Biochemist: The target is a DUF3347 domain-containing protein from Bacteroidota, possibly just one domain of it.

Target sequence: MKTLLTFIAATLISIAASAQQNVQGMLDAYLEVKDDLVKSDSRQTALHAKEFLEILGSEKSFAEKEAMLGSVRKIAQTNDIEKQRTAFAELSVMMWTLVKNAGKISYDVYYQYCPMKKAYWLSREASIKNPYYGSSMLTCGKVSDKKMK

Starting minibinder: DEAERMIARIRRFFEREKRRLRRIGKLDEDIETFLNAFFDSMKRVVEEDGPELVEAFGFEGLPFEDLELLDEYAAAFRKFDNFVKRQRRLRRAQ

Folding the sequences together gives this model.
Amino acid sequence: MKTLLTFIAATLISIAASAQQNVQGMLDAYLEVKDDLVKSDSRQTALHAKEFLEILGSEKSFAEKEAMLGSVRKIAQTNDIEKQRTAFAELSVMMWTLVKNAGKISYDVYYQYCPMKKAYWLSREASIKNPYYGSSMLTCGKVSDKKMK
Amino acid sequence: DEAERMIARIRRFFEREKRRLRRIGKLDEDIETFLNAFFDSMKRVVEEDGPELVEAFGFEGLPFEDLELLDEYAAAFRKFDNFVKRQRRLRRAQ
């Protein structure tokens, strides 16, 4: 039993490295959606969310997959930026869970928080560019956690 | 120039409010983050749309001295944001 659990842990590390080569791909797709929301570009947001759906749908099963698919689908299916931002807030919490629990990633990631929206997002930069308000309230946020490369 | 003078007026307004809140023990991290972002938003409007637009809003008339809660400052921001969006639409319609 302990030997089987040791194999599962070692296998999960190896499978996690294989699955995490595409945690990086999911994170890259997430950040494109985030950058579109910073620009308040609801059309590009929906288009990049559709690409994210394809990446996410090709993943083997993992705990957050179905909830993430639901959130990304909500973003992809509308040009209403406020609906996109609401679903993006849900997605961001789950994306951080994946990134925090991932092995090595190829760049620094900052988990950021907007007290006005009461919502989080991920960024490659420590500087704040708010995806919930865009240029209207661009710098509203703080770094709440980070994962270094 | 006029932009720099307006930005200095805006900065003094927000710094005075942060000092007031600090003095009464009400300047928490979330309110400070919000007020700094609100300043940055007004500064950006001065830089992109000109100081006259911010002057026309009359930000110094905001009742900040009566406020202590993030939601109250957020309401003040929404007034500013709505004003700016309206002015930008009017300019584009010309």
């Amino acid at each position: 039993m302990k030997t089987l659990l040791t194999f599962i842990a070692a296998t999960l590390i190896s499978i996690a490295a294989s699955a995490q080569q595409n945690v990086q791909g999911m994170l890259d797709a997430y950040l494109e959606v985030k950058d579109d929301l910073v620009k308040s570009d609801s059309r590009q947001t929906a288009l990049h969310a559709k690409e994210f759906l394809e990446i996410l749908g090709s993943e083997k099963s993992f705990a957050e997959k179905e909830a993430m698919l639901g959130s990304v689908r909500k973003i992809a299916q509308t040009n209403d930026i406020e609906k996109q931002r609401t679903a993006f807030a849900e997605l961001s919490v789950m994306m951080w869970t994946l990134v925090k629990n991932a092995g090595k990633i190829s760049y620094d990631v900052y988990y950021q928080y907007c007290p006005m929206k009461k919502a989080y997002w991920l960024s490659r930069e420590a500087s704040i560019k708010n995806p919930y308000y865009g240029s209207s309230m661009l710098t509203c946020g703080k770094v709440s956690d980070k994962k270094m490369k | 120039d006029e932009a720099e003078r307006m930005i200095a007026r805006i900065r003094r307004f927000f710094e005075r409010e942060k000092r007031r809140l600090r003095r009464i023990g009400k300047l928490d991290e979330d309110i400070e983050t919000f007020l700094n972002a609100f300043f940055d938003s007004m500064k950006r409007v001065v830089e992109e749309d000109g100081p006259e637009l911010v002057e026309a809003f009359g930000f110094e008339g905001l009742p900040f001295e009566d406020l202590e809660l993030l939601d109250e400052y957020a309401a003040a921001f929404r007034k500013f944001d709505n004003f700016v969006k309206r002015q930008r639409r009017l300019r584009r319609a010309q």

Structural biologist: All the structures and outcomes we discuss come from computation, and none is an experimental measurement.

Biochemist: The first candidate changes the binder's Ala74 to Thr, in helix 4. How does it fare?

Structural biologist: It scores above the starting design and becomes the working design. Alanine only grazes the target's Met116, whereas threonine rests against it, and the binder's Phe38 also gains contact with the target's Met137. The slightly larger side chain probably fills spare room beside Met116.

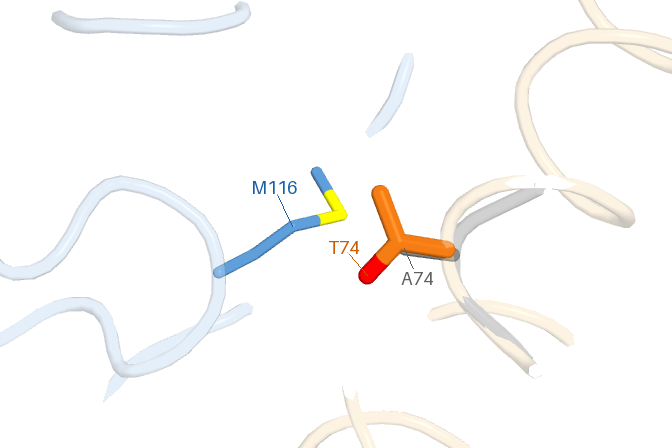
Ala74 to Thr beside Met116, with the old side chain in gray, the new one in orange and target residues in blue. These views use one predicted model apiece and draw its polar contacts as dashes; the discussion ignores those that don't recur across predictions.

Biochemist: What about Asp30 to Glu, in the binder's helix 2?

Structural biologist: That edit is expected to hurt, so Asp30 stays. Aspartate lies against the target's Pro115 and forms a salt bridge with its Lys142. Glutamate keeps the proline contact but loses the bridge. The charge is the same, so the extra methylene presumably carries the carboxylate out of position.

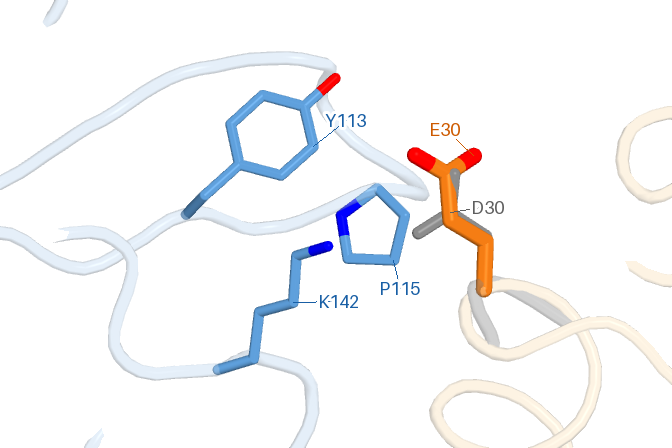
Asp30 to Glu, with the target's Tyr113, Pro115 and Lys142.

Biochemist: And Thr33 to Val, one turn along that helix?

Structural biologist: This candidate scores above the working design and replaces it. Threonine touches the target's Pro115 and Gly141, and valine keeps both while adding Cys140. The two side chains have nearly the same shape, but valine has a methyl in place of the hydroxyl, which likely suits this largely nonpolar loop surface.

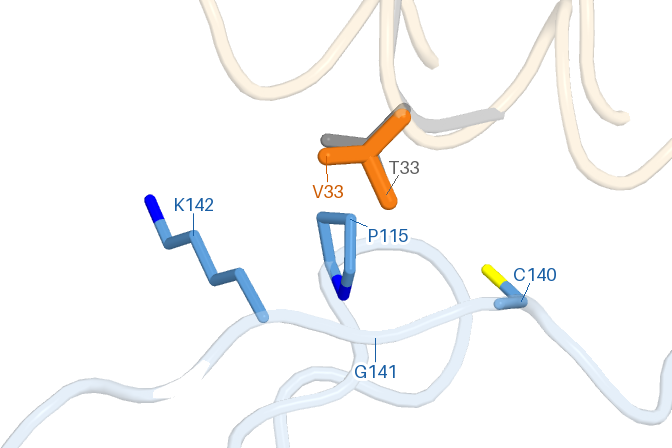
Thr33 to Val, with the target's Pro115, Cys140, Gly141 and Lys142.

Biochemist: With Thr74 and Val33 in place, what does Phe34 to Val do next door?

Structural biologist: The score is about the same, and we keep Phe34. Its ring spans the target's Met116 and Met137, while valine reaches only Met116. Other binder residues also cover Met137, which may be why the shorter hydrophobic side chain is enough.

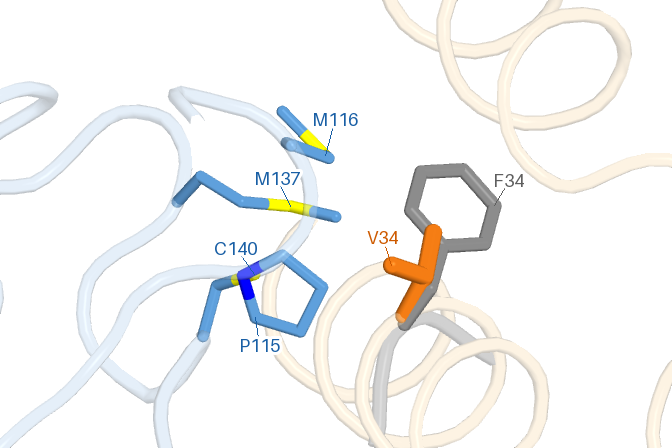
Phe34 to Val, with the target's Pro115, Met116, Met137 and Cys140.

Biochemist: How does Leu62 to Gly, in a binder loop, compare?

Structural biologist: It comes out roughly level and is not carried forward. Neither residue makes a lasting contact with the target. Elsewhere, the binder's Ala37 picks up the target's Thr139, without any evident benefit.

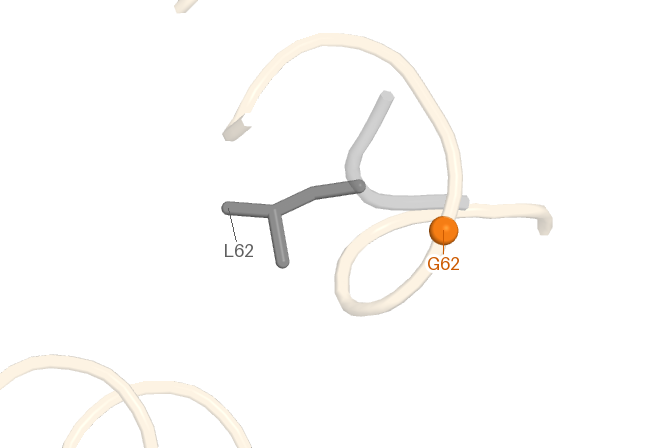
Leu62 to Gly, with no target residue near enough to draw.

Biochemist: Back in helix 2, what comes of Glu48 to Ala?

Structural biologist: No real change is expected, so Glu48 remains. Neither side chain engages the target. The binder's Arg44, one turn away, does lose its hydrogen bond to the backbone of the target's Ser135 and its contact with Leu138. Glutamate may help orient that arginine, but those contacts appear to count for little.

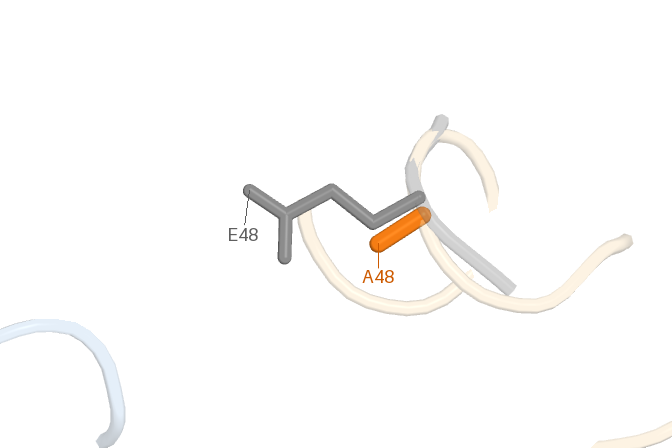
Glu48 to Ala, with no target residue in drawing range.

Biochemist: Suppose we take Val33 to Ile.

Structural biologist: It scores about even with the working design, which keeps valine. Isoleucine retains the target's Pro115, Cys140 and Gly141 and extends to Lys142. Meanwhile the binder's Glu29 stops resting against that lysine, and Arg44 lets go of the target's Ser135 and Leu138. The site seems to accept either branched hydrophobic residue, with no net reward for the extra carbon.

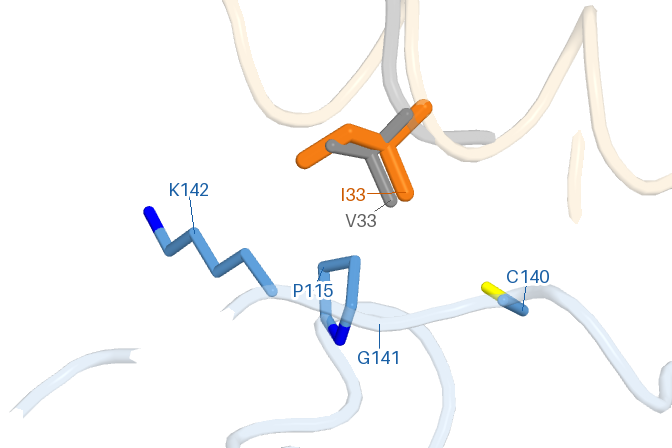
Val33 to Ile, with the target's Pro115, Cys140, Gly141 and Lys142.

Biochemist: What happens with Glu29 to Asp, also in helix 2?

Structural biologist: The outcome is essentially unchanged, and Glu29 stays. Glutamate both lies along the target's Lys142 and forms a salt bridge with it, while aspartate keeps just the bridge. That suggests the charge pairing matters more than the packing. Unlike position 30, this one reaches the lysine with either acid.

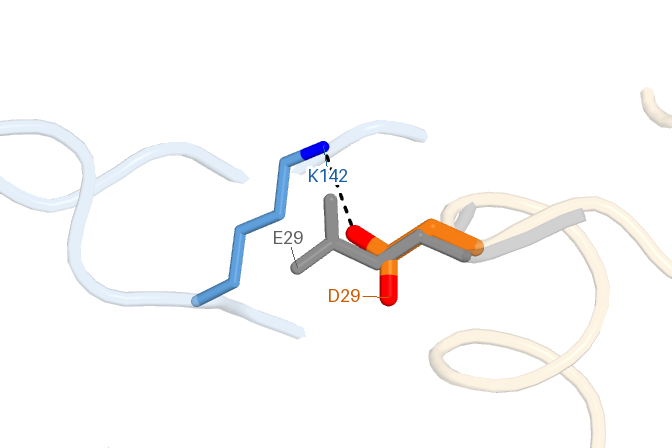
Glu29 to Asp, beside the target's Lys142.

Biochemist: Over in the binder's helix 4, how does Asn82 to Arg do?

Structural biologist: It is expected neither to help nor to hurt, and is set aside. Asparagine has no steady partner on the target, and arginine finds none despite its length and positive charge.

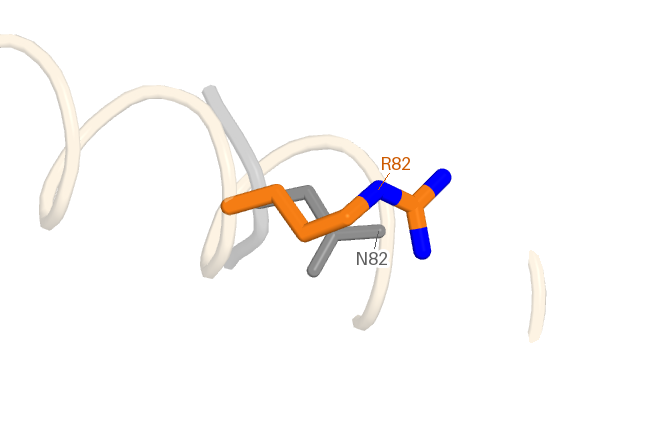
Asn82 to Arg, with no target residue close enough to show.

Biochemist: And its neighbor, Phe83 to Tyr?

Structural biologist: That one scores much like the working design, so phenylalanine remains. Neither ring makes a persistent contact with the target, which leaves the added hydroxyl with no obvious role in the interface.

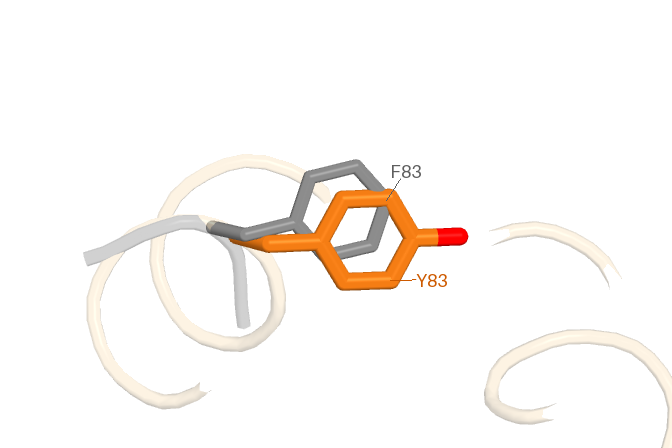
Phe83 to Tyr, with no target residue nearby to draw.

Biochemist: Earlier in that helix, what is the effect of Leu70 to Ile?

Structural biologist: There is little difference in score, and we stay with leucine. Both isomers sit against the target's Pro115, although the binder's Arg44 loses touch with the target's Leu138 in this candidate. The proline ring apparently accepts a nonpolar partner with either branching pattern.

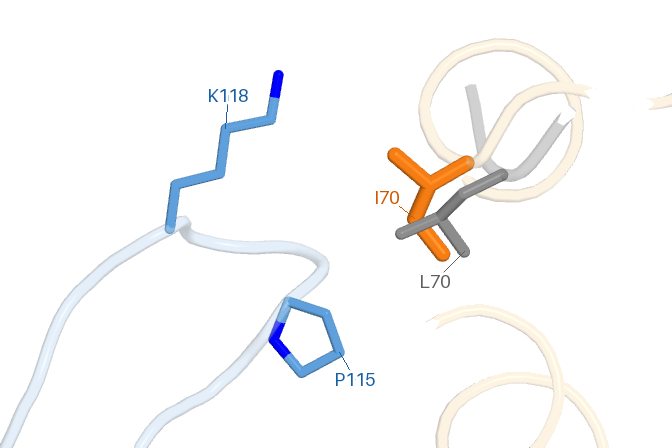
Leu70 to Ile, with the target's Pro115 and Lys118.

Biochemist: Where does Ala37 to Lys, in helix 2, land?

Structural biologist: Far below the working design, so it is dropped. Alanine nestles against the target's Met137 and Cys140. With lysine, the prediction settles on no reliable arrangement of the complex, so I cannot describe new contacts. A long, charged side chain probably cannot fit where a methyl meets those nonpolar residues.

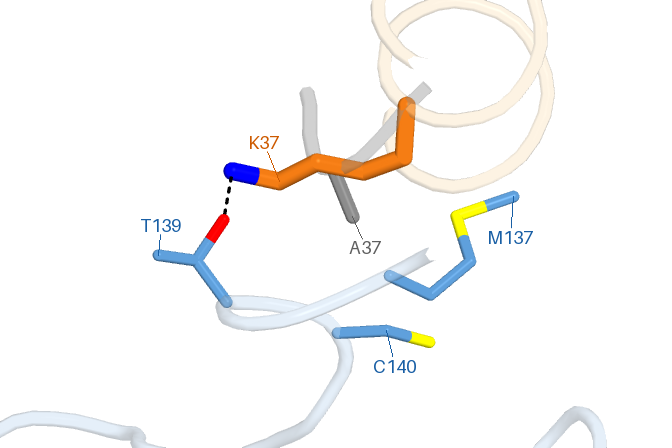
Ala37 to Lys, with the target's Met137, Thr139 and Cys140.

Biochemist: What about Ala37 to Pro instead?

Structural biologist: This is also expected to hurt badly, and Ala37 stays. Proline keeps the target's Met137 and Cys140 and adds Thr139. The binder's Val33 shifts from the target's Cys140 toward Lys142, and Arg44 loses Leu138. Those changes hardly explain so large a drop. Proline lacks the backbone NH that a helix needs, so it may distort helix 2. Together, the two edits suggest a need for something both small and comfortable in a helix.

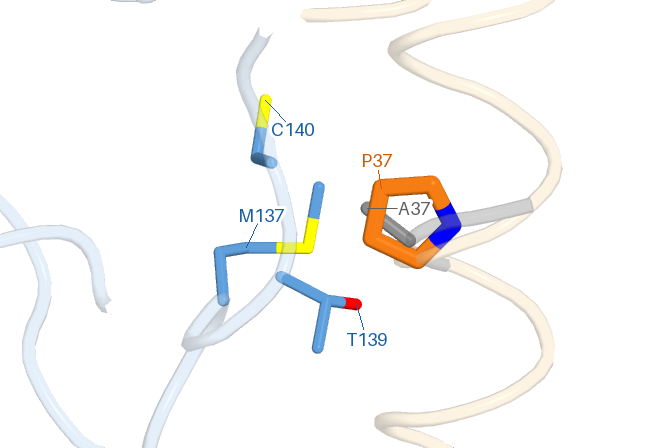
Ala37 to Pro, with the target's Met137, Thr139 and Cys140.

Biochemist: How does Asp71 to Asn, in helix 4, turn out?

Structural biologist: It scores below the working design, and the aspartate is retained. Asp71 forms a salt bridge with the target's Lys118, whereas asparagine only brushes that lysine. Since the two are similar in size and shape, the missing negative charge is the likely cause.

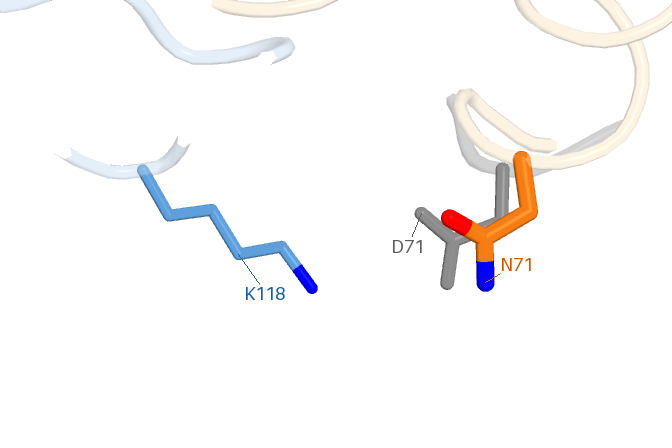
Asp71 to Asn, beside the target's Lys118.

Biochemist: And Phe77 to Ala, further along the helix?

Structural biologist: The score holds about steady, and Phe77 stays. Its ring covers the target's Met116, Ser136 and Met137, while alanine touches only Met137. The binder's Ala37 also loses Met137, and its Asp81 trades a hydrogen bond to Ser136 for simple contact. The contacts do not explain why all this costs so little.

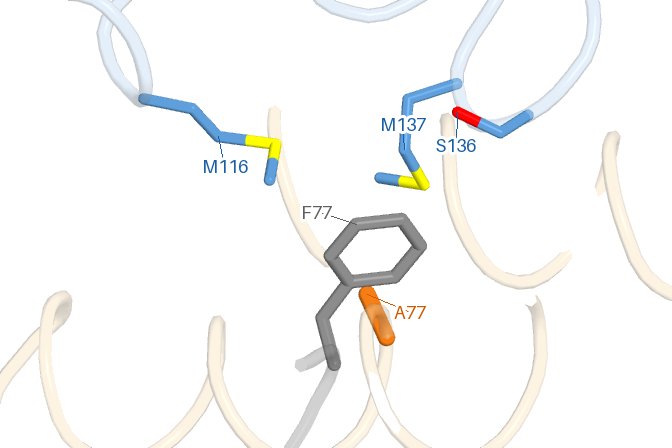
Phe77 to Ala, with the target's Met116, Ser136 and Met137.

Biochemist: Returning to helix 2, what does Val33 to Glu give?

Structural biologist: It scores far below the working design and is discarded. Valine fits against the target's Pro115, Cys140 and Gly141, but glutamate yields no dependable model of the complex. Burying a carboxylate there is probably costly, even with the target's Lys142 nearby. That fits the series: valine and isoleucine do best, polar threonine less well, and the charged residue worst.

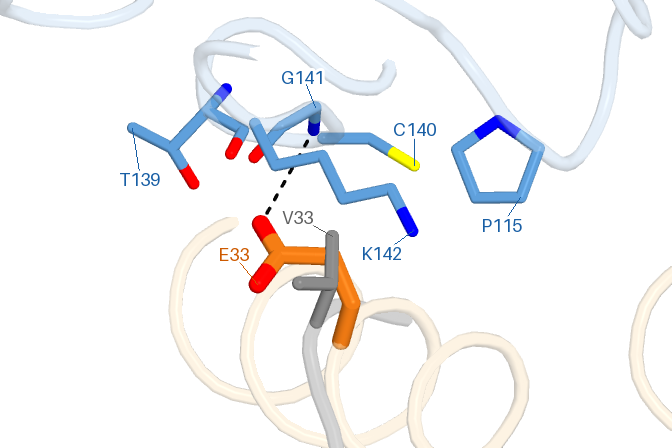
Val33 to Glu, with the target's Pro115, Thr139, Cys140, Gly141 and Lys142.

Biochemist: What about Asp81 to Val, in helix 4?

Structural biologist: The edit is expected to hurt, so Asp81 is kept. Aspartate hydrogen bonds to the target's Ser136, while valine can only lean against it. A polar partner may suit that serine better. However, the same bond disappears with Phe77 to Ala at no clear cost, so valine's nonpolar surface or its weaker preference for helices may also contribute.

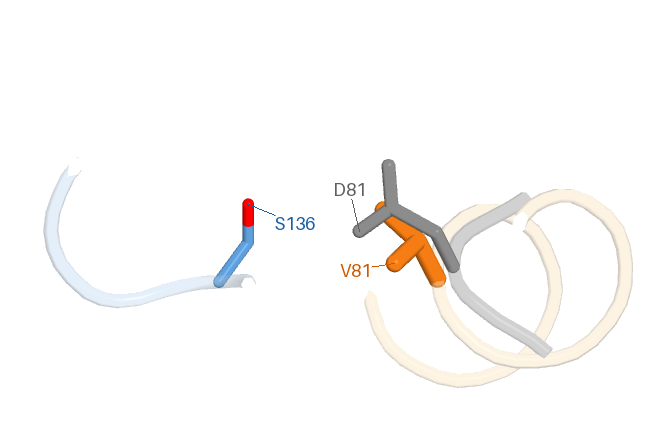
Asp81 to Val, beside the target's Ser136.

Biochemist: Which design comes out best overall?

Structural biologist: The working design carrying Ala74 to Thr and Thr33 to Val. It scores far above the starting design, and its interface is predicted with confidence.

Final sequence: DEAERMIARIRRFFEREKRRLRRIGKLDEDIEVFLNAFFDSMKRVVEEDGPELVEAFGFEGLPFEDLELLDEYTAAFRKFDNFVKRQRRLRRAQ

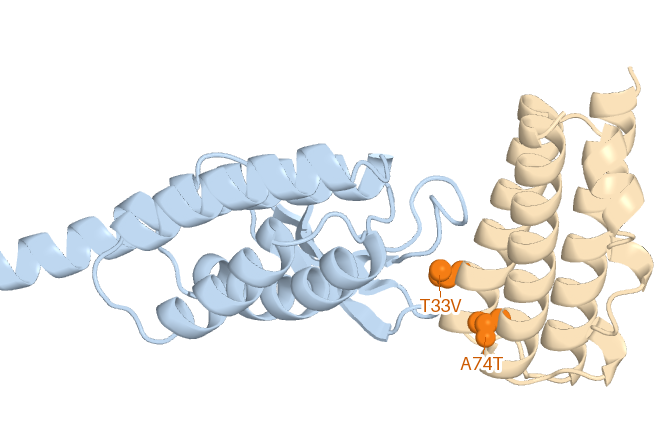
The whole final complex, with the target in pale blue, the binder in pale orange and the side chains that differ from the start as orange spheres.

Biochemist: So what does this target want from a binder?

Structural biologist: The predictions favor close, mostly nonpolar packing from helices 2 and 4 against the target's loops at Pro115 to Met116 and Met137 to Gly141. On the binder, that means valine or isoleucine at 33, alanine at 37, and threonine over alanine at 74. Phe34, Phe38, Leu70 and Phe77 complete the patch, though valine at 34, isoleucine at 70 and alanine at 77 are each tolerated individually.

Around it, the predictions favor acids facing the target's lysines: Asp30 and either acid at 29 for Lys142, and Asp71 for Lys118. Asp81 is preferred to valine beside the target's Ser136. The binder's Asp40, Ser41 and Arg44 add modelled hydrogen bonds to the target's Thr139, Ser136 and Ser135 respectively, but no candidate edits them, and the arginine's contacts seem dispensable. The edits away from the interface, at 48, 62, 82 and 83, offer no predicted gain.

Avoid lengthening Asp30, neutralizing Asp71 or putting valine at 81. Above all, the predictions favor keeping charged side chains out of positions 33 and 37, and proline out of 37.